# Mutating a minibinder against ribosomal protein uL24

The surface in question belongs to uL24, a protein of the bacterial large ribosomal subunit. It takes in a loop near the N-terminus, a short helix and neighbouring strands, and it is rich in arginine and lysine, with some hydrophobic side chains among them.

Target sequence: MYKRVKIRKGDTVKVIAGGNKGKTGTVMQVLRKDDRVLVENVNMVTKHVKPSPANPQGGIEKKEAPIHISNVMVVDASGNATRIGRRRGDDGKLVRYSKKSDQSLN

Starting minibinder, 67 residues: GLEPLEGEDEYERNERLFMENPEIFEKFGIEVLGLSAKKIDRDIDAIYDKYADDFMAFLREEMAKQQ

This is the structural model for those sequences.
């Protein structure tokens, strides 16, 4: 049974704890089994790529490593780290909104 | 029609179906939870977070009735 992860792919998040505190980025993937997310250009680790026929040069690549959801918050359009609510939008369907700024997300 | 979209996991599908079907969610809150429409609208986020699995079962039944 997985916890409810309110962070979605495509959300902008800010890291609020740990070595990446203060950094922001777009969520690339939600890893629900581990309660973690991959955030674009955040928590970068070095991966050593061995030469191969497809990549004869090989080299060093940087890849995002997972960040636990307790260490991030969603960022609204005003740049505030915020909690997320849901309410009826203008088309009658539900939208997510920033509880801090009362702005709709995206 | 309750299948996940491309690249969508179960939880993303469920949230999408919840967000797309506020009328069915209101019906669930009234008929299953015994809440008023006003309370459902005011507390929609908290109710979904608490009862999401029960709502998804209700949604599946409601969709089957429309077949």
């Amino acid at each position: 049974m997985y916890k409810r992860v309110k962070i979605r792919k495509g959300d902008t998040v800010k890291v609020i704890a740990g070595g990446n505190k203060g950094k922001t980025g777009t969520v690339m993937q939600v890893l629900r089994k581990d309660d973690r997310v991959l955030v674009e250009n955040v928590n970068m680790v070095t991966k050593h790529v061995k030469p191969s026929p497809a990549n004869p040069q090989g080299g060093i690549e940087k890849k995002e490593a997972p960040i636990h959801i307790s260490n991030v918050m969603v960022v609204d359009a005003s740049g505030n780290a915020t909690r997320i609510g849901r309410r009826r939008g203008d088309d009658g369907k539900l939208v997510r909104y920033s509880k801090k700024s009362d702005q709709s997300l995206n | 029609g309750l299948e996940p979209l491309e690249g969508e996991d179960e939880y993303e599908r469920n949230e999408r179906l919840f967000m797309e079907n506020p009328e069915i969610f209101e019906k669930f809150g009234i008929e299953v939870l015994g809440l008023s429409a006003k309370k459902i609208d005011r507390d929609i986020d908290a109710i979904y977070d608490k009862y999401a699995d029960d709502f998804m079962a209700f949604l599946r039944e409601e969709m089957a009735k429309q077949q």

At the outset, the binder's first helix ran from the target's Arg32 to its Arg86 and Leu94. The second helix met Arg88, and the third reached Lys6 and Arg86. Each mutant was made from the best design so far, called the parent, and compared with it. All structures and outcomes here were computed rather than measured.

## D41E and I44Y

With D41E and I44Y, both in the third helix, interaction with the target was predicted to be favoured. The binder's Asp41 had only grazed the target's Arg88, and Glu41 found no steady partner. Tyr44 rested against the target's Leu94, as isoleucine had. Elsewhere, the binder's Glu26 gained a salt bridge to Arg88, while Asp45 lost one to Lys6 and Asp49 one to Arg86. A broad ring may suit this spot, but neither mutation can be credited alone. Both were carried forward.

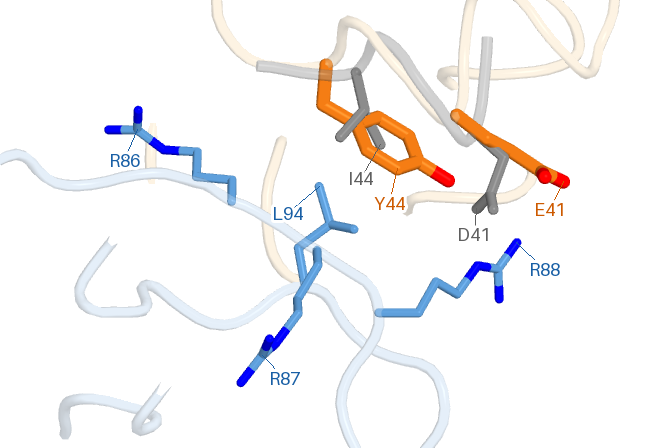
I44Y and D41E with the target's Arg86, Arg87, Arg88 and Leu94, showing old side chains in gray, new ones in orange and target residues in blue. These views use one predicted model apiece and draw its polar contacts as dashes; the text counts only contacts that most of the models share.

## D9L and Y11H

For the D9L and Y11H mutant, expected binding was weaker than the parent's. Asp9, in the loop before the first helix, had paired with the target's Arg32, whereas uncharged leucine merely brushed Val30. His11 kept the tyrosine's contact with Arg32 but lost the target's Tyr2. The binder's Glu12 also let go of Arg32, so lost charge pairing and a smaller ring could both have contributed.

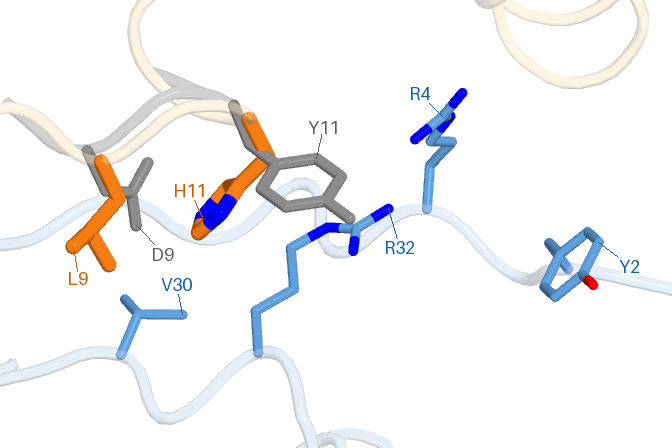
Y11H and D9L beside the target's Tyr2, Arg4, Val30 and Arg32.

## Y44F

The Y44F mutation compromised predicted affinity. The parent's Tyr44 lay against the target's Leu94, but the mutant could not be placed reliably. Phenylalanine lacks only the hydroxyl, which suggests that this group mattered, although no hydrogen bond from it was seen to explain why.

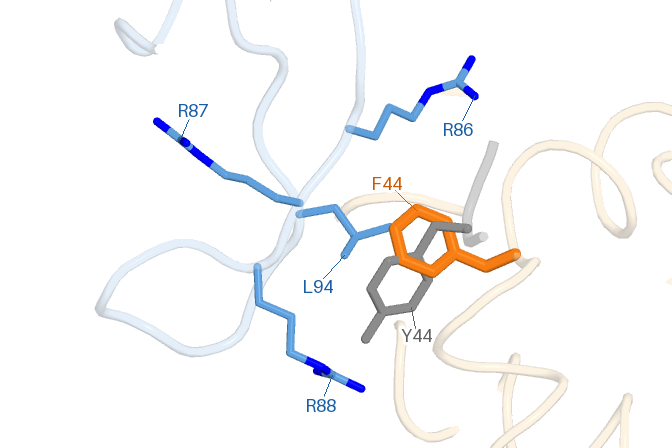
Y44F near the target's Arg86, Arg87, Arg88 and Leu94.

## E15D and Y48E

The binder was altered by E15D and Y48E, and its modelled grip loosened. In the first helix, Glu15 had bridged the target's Arg8 and Arg86; the shorter aspartate reached only Arg8. In the third, Glu48 formed a salt bridge with the target's Lys6, where tyrosine had just skimmed Arg4. The whole binder shifted, separating its Tyr11 from Tyr2, Phe18 from Leu94 and Glu26 from Arg88. The new charge pair apparently could not offset those losses.

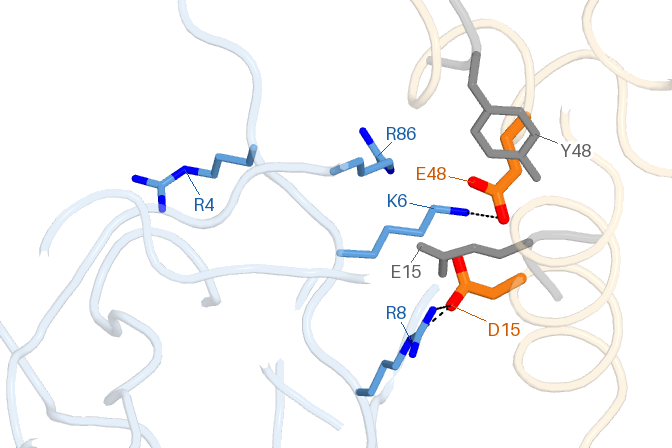
E15D and Y48E with the target's Arg4, Lys6, Arg8 and Arg86.

## M19G and P22A

Following M19G and P22A, the complex showed essentially unchanged predicted binding. Met19, in the first helix, had nestled against the target's Arg86, Leu94 and Val95. Glycine kept only the backbone hydrogen bond to Leu94. In the second helix, Ala22 lost proline's contact with the target's Lys93, stayed against Arg88 and Leu94, and added a backbone bond to Gly92. Either methionine's bulk contributed little or other adjustments compensated. The parent was retained.

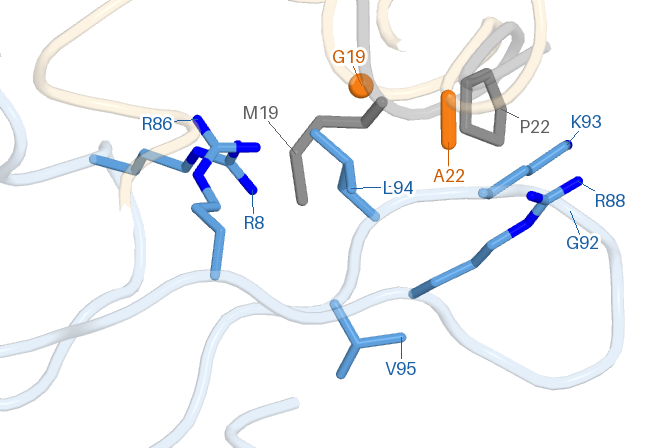
M19G and P22A among the target's Arg8, Arg86, Arg88, Gly92, Lys93, Leu94 and Val95.

## M19D

Engagement of the target by the M19D mutant intensified in the prediction. Aspartate gave up methionine's contact with the target's Val95 but formed salt bridges with Arg8 and Arg86, keeping both the backbone bond and the close fit to Leu94. The binder's Tyr44 also settled against Arg86, and its Asp45 regained Lys6. A negative charge between arginines probably offered more than a hydrophobic chain could. This mutant became the parent.

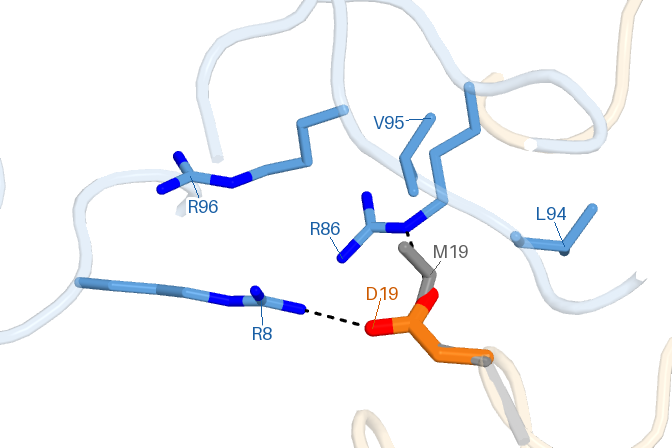
M19D alongside the target's Arg8, Arg86, Leu94, Val95 and Arg96.

## F18W

With F18W in the first helix, the predicted interaction was favoured. Tryptophan touched the same target residues as phenylalanine, Arg86 and Leu94, while the binder's Asp45 traded its Lys6 salt bridge for a hydrogen bond to Arg86's backbone. The larger ring plausibly covered more of the leucine and the arginine's long side chain, though the unchanged partners leave that uncertain. Trp18 was kept.

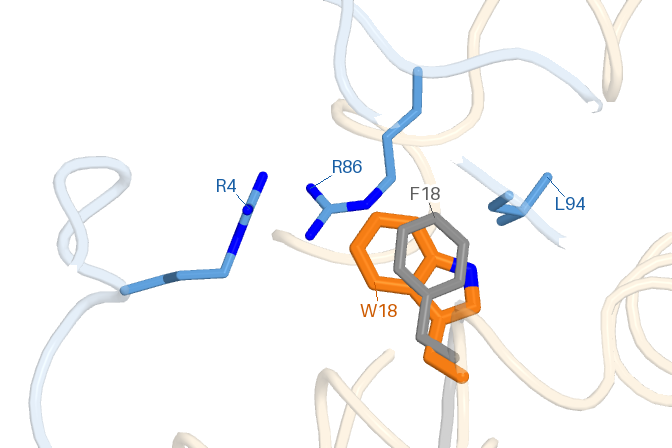
F18W with the target's Arg4, Arg86 and Leu94.

## E12D

Binding by the E12D mutant was expected to be weaker than the parent's. From the first helix, Glu12 had paired with both Lys9 and Arg32 of the target, but aspartate held only Arg32. Hydrogen bonds from the binder's Gly7 to Lys9 and from its Tyr11 to Tyr2 also disappeared. With the charge unchanged, the likely problem was reach: aspartate is a methylene shorter.

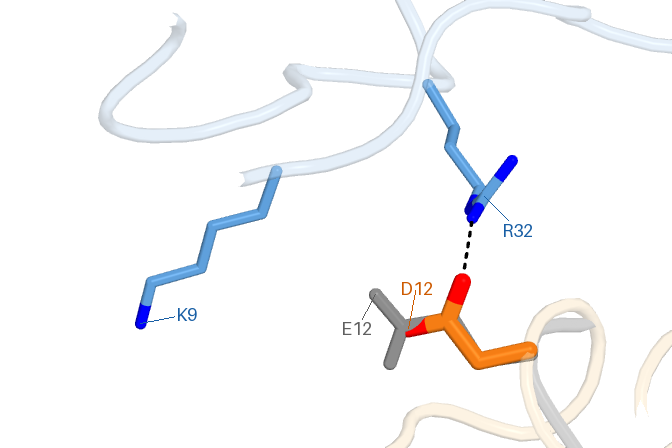
E12D with the target's Lys9 and Arg32.

## D9E and D49N

Together, D9E and D49N severely compromised predicted affinity. In the parent, Asp9 paired with the target's Arg32, and Asp49, in the third helix, with Arg4 and Lys6. The mutant had no trustworthy placement, so its contacts could not be read. Lengthening one acid or neutralising the other could have been responsible.

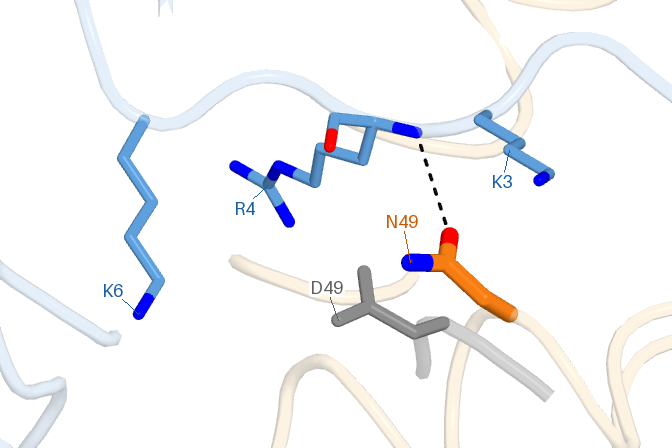
D49N beside the target's Lys3, Arg4 and Lys6.

## G7I and D19S

G7I and D19S loosened the binder's modelled grip considerably. The backbone of Gly7, in the opening loop, had hydrogen-bonded to the target's Lys9; isoleucine made no lasting contact. Ser19 kept the backbone bond to Leu94 but replaced the salt bridges to Arg8 and Arg86 with a hydrogen bond to Arg86. The binder's Asp9, Glu12 and Asp45 lost salt bridges too. Lost charge and a less flexible loop were both plausible causes.

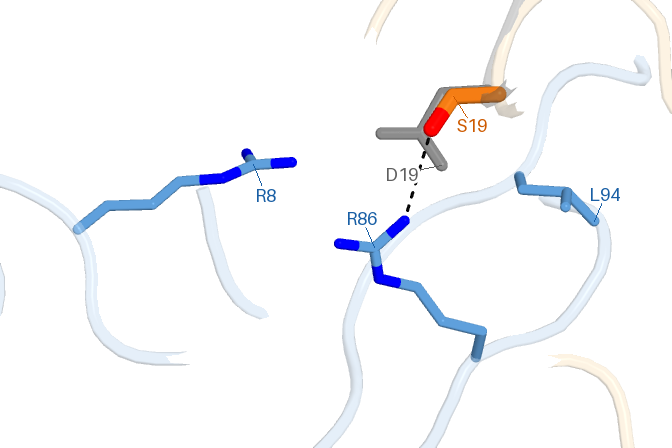
D19S with the target's Arg8, Arg86 and Leu94.

## E15T and E26Q

After E15T and E26Q, the complex showed badly impaired predicted binding. Glu15 had sat among the target's Arg4, Arg8 and Arg86, pairing with each, while Glu26, in the second helix, held Arg88. No dependable binding arrangement emerged for the mutant. Both mutations removed a negative charge facing arginine, a likely explanation, though their shares could not be separated.

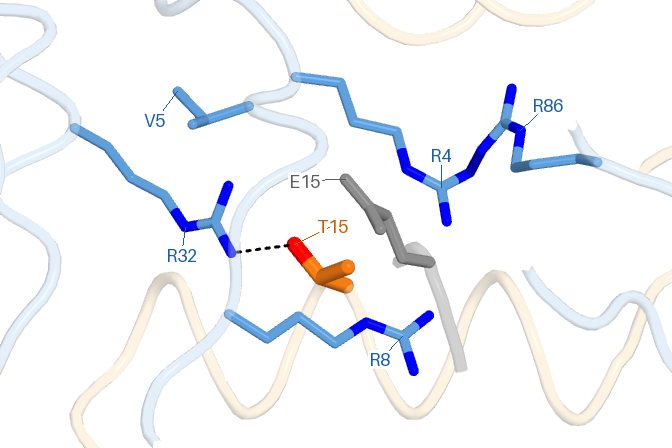
E15T amid the target's Arg4, Val5, Arg8, Arg32 and Arg86.

## P22A and D49G

Computed engagement by the P22A and D49G mutant waned sharply. Ala22 still met the target's Arg88 and Leu94 but no longer Lys93. Gly49 lost the salt bridges to Arg4 and Lys6, making only faint contact with Met1 and Arg4, and the binder's Tyr11 lost its hydrogen bond to Tyr2. Glycine removes the charge and tends to destabilise helices, making it the likelier culprit, though this pair alone could not establish that.

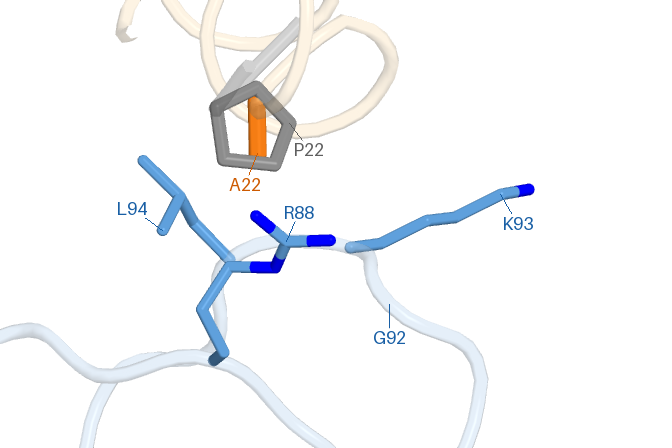
P22A with the target's Arg88, Gly92, Lys93 and Leu94.

## E20N and E23D

With E20N and E23D, interaction with the target was predicted to be favoured. At the end of the first helix, Asn20 lay against the target's Lys93, which glutamate had hardly reached. In the second helix, Glu23 had by now slipped to marginal contact with the target's Arg88, and Asp23 restored a salt bridge. Shorter side chains may have fitted this corner better, although either mutation could have supplied the gain. Both entered the parent.

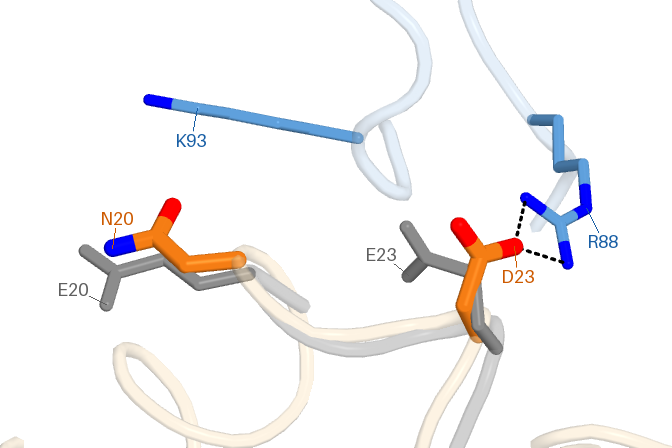
E20N and E23D beside the target's Arg88 and Lys93.

## Y11L

For the Y11L mutant, expected binding fell far below the parent's. Tyr11 had rested against the target's Met1, Tyr2 and Arg32 and hydrogen-bonded to Tyr2's backbone. Leucine kept only Arg32, and the binder's Gly7 and Glu12 both lost the target's Lys9. Histidine had also failed to hold Tyr2, suggesting that tyrosine's long, hydroxyl-tipped ring secured this end of the interface.

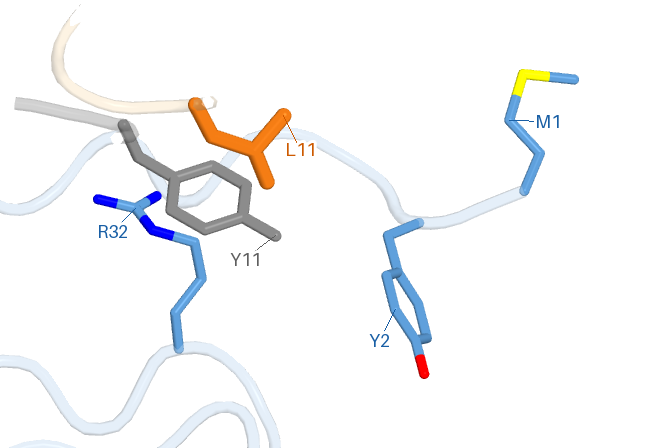
Y11L with the target's Met1, Tyr2 and Arg32.

## P22A

On its own, the P22A mutation spared predicted affinity. Proline had touched the target's Arg88, Lys93 and Leu94; alanine stayed against Leu94 and hydrogen-bonded to Arg88 through its backbone. This tolerance pointed to D49G as the main cause of the earlier pair's decline, albeit on a slightly different parent. With no clear gain, Pro22 stayed.

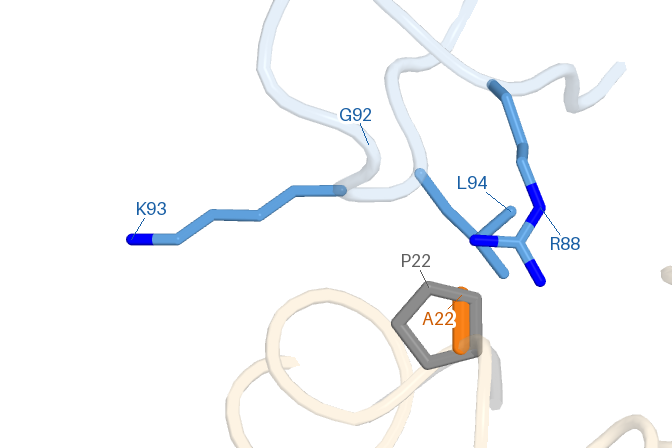
P22A near the target's Arg88, Gly92, Lys93 and Leu94.

## E26D and A52V

The binder was altered by E26D and A52V, and its predicted hold slackened. Asp26 preserved the salt bridge to the target's Arg88, and position 52, in the third helix, had no steady target contact as alanine or valine. Farther away, the binder's Gly7 and Glu12 lost the target's Lys9. The contacts at the mutated sites did not explain the decline.

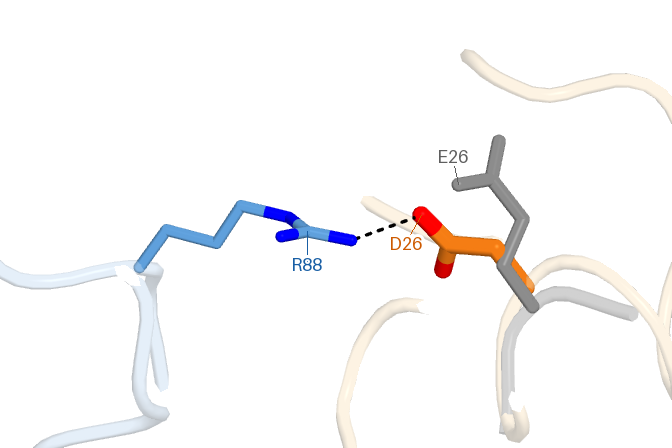
E26D beside the target's Arg88.

## D23N

Following D23N, the complex showed greatly impaired predicted binding. Asp23 had formed a salt bridge with the target's Arg88, and the mutant could not be positioned with confidence. Asparagine is nearly the same size but neutral, so charge was probably what mattered.

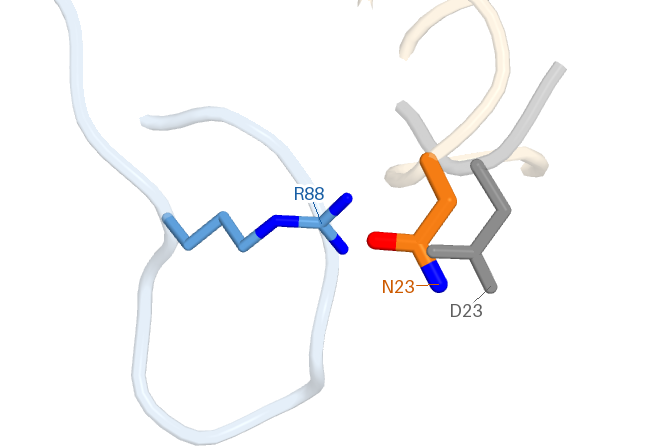
D23N, overlaid on the parent's pose, with the target's Arg88.

## What uL24 wants from a binder

The best design overall carried F18W, M19D, E20N, E23D, D41E and I44Y. It was predicted to bind far better than the starting design, with a confidently modelled interface.

Final sequence: GLEPLEGEDEYERNERLWDNNPDIFEKFGIEVLGLSAKKIERDYDAIYDKYADDFMAFLREEMAKQQ

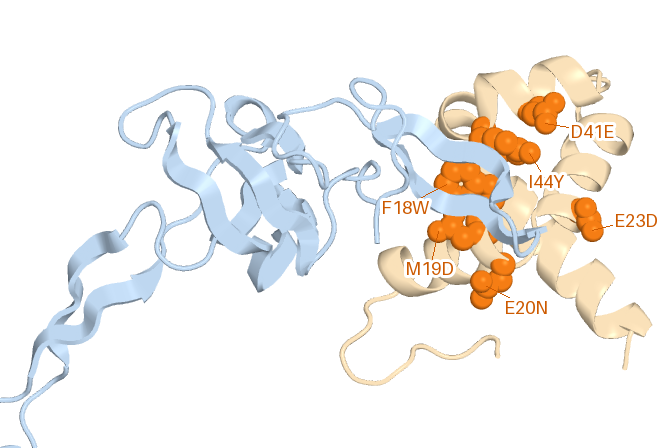
The whole final complex, with the target in pale blue, the binder in pale orange and side chains that differ from the start as orange spheres.

The predictions favour well-placed acids facing the target's arginines and lysines. The binder's Glu15 and Asp19 share Arg8 and Arg86, Asp23 and Glu26 meet Arg88, and Asp9 and Glu12 hold Arg32. From the third helix, Asp45 pairs with Arg4 and Arg86, and Asp49 with Arg4 and Lys6. Length counts as well as charge: position 12 favours glutamate, which also reaches Lys9, while the gain from aspartate at 23 came together with Asn20.

Among these charges, the predictions favour large aromatics with polar groups: the binder's Tyr11 against the target's N-terminus, and Trp18 and Tyr44 against Arg86 and Leu94. Position 19 also supplies a backbone bond to Leu94, and position 22 accepts proline or alanine.

They disfavour neutralising Asp23, shortening Glu12, replacing Tyr11 with leucine or removing Tyr44's hydroxyl. Paired mutations also argue, less directly, against giving up Gly7 or the acids at 9, 15, 19, 26 and 49. An extra acid is no guarantee of a predicted gain if it comes with a shift that breaks existing contacts.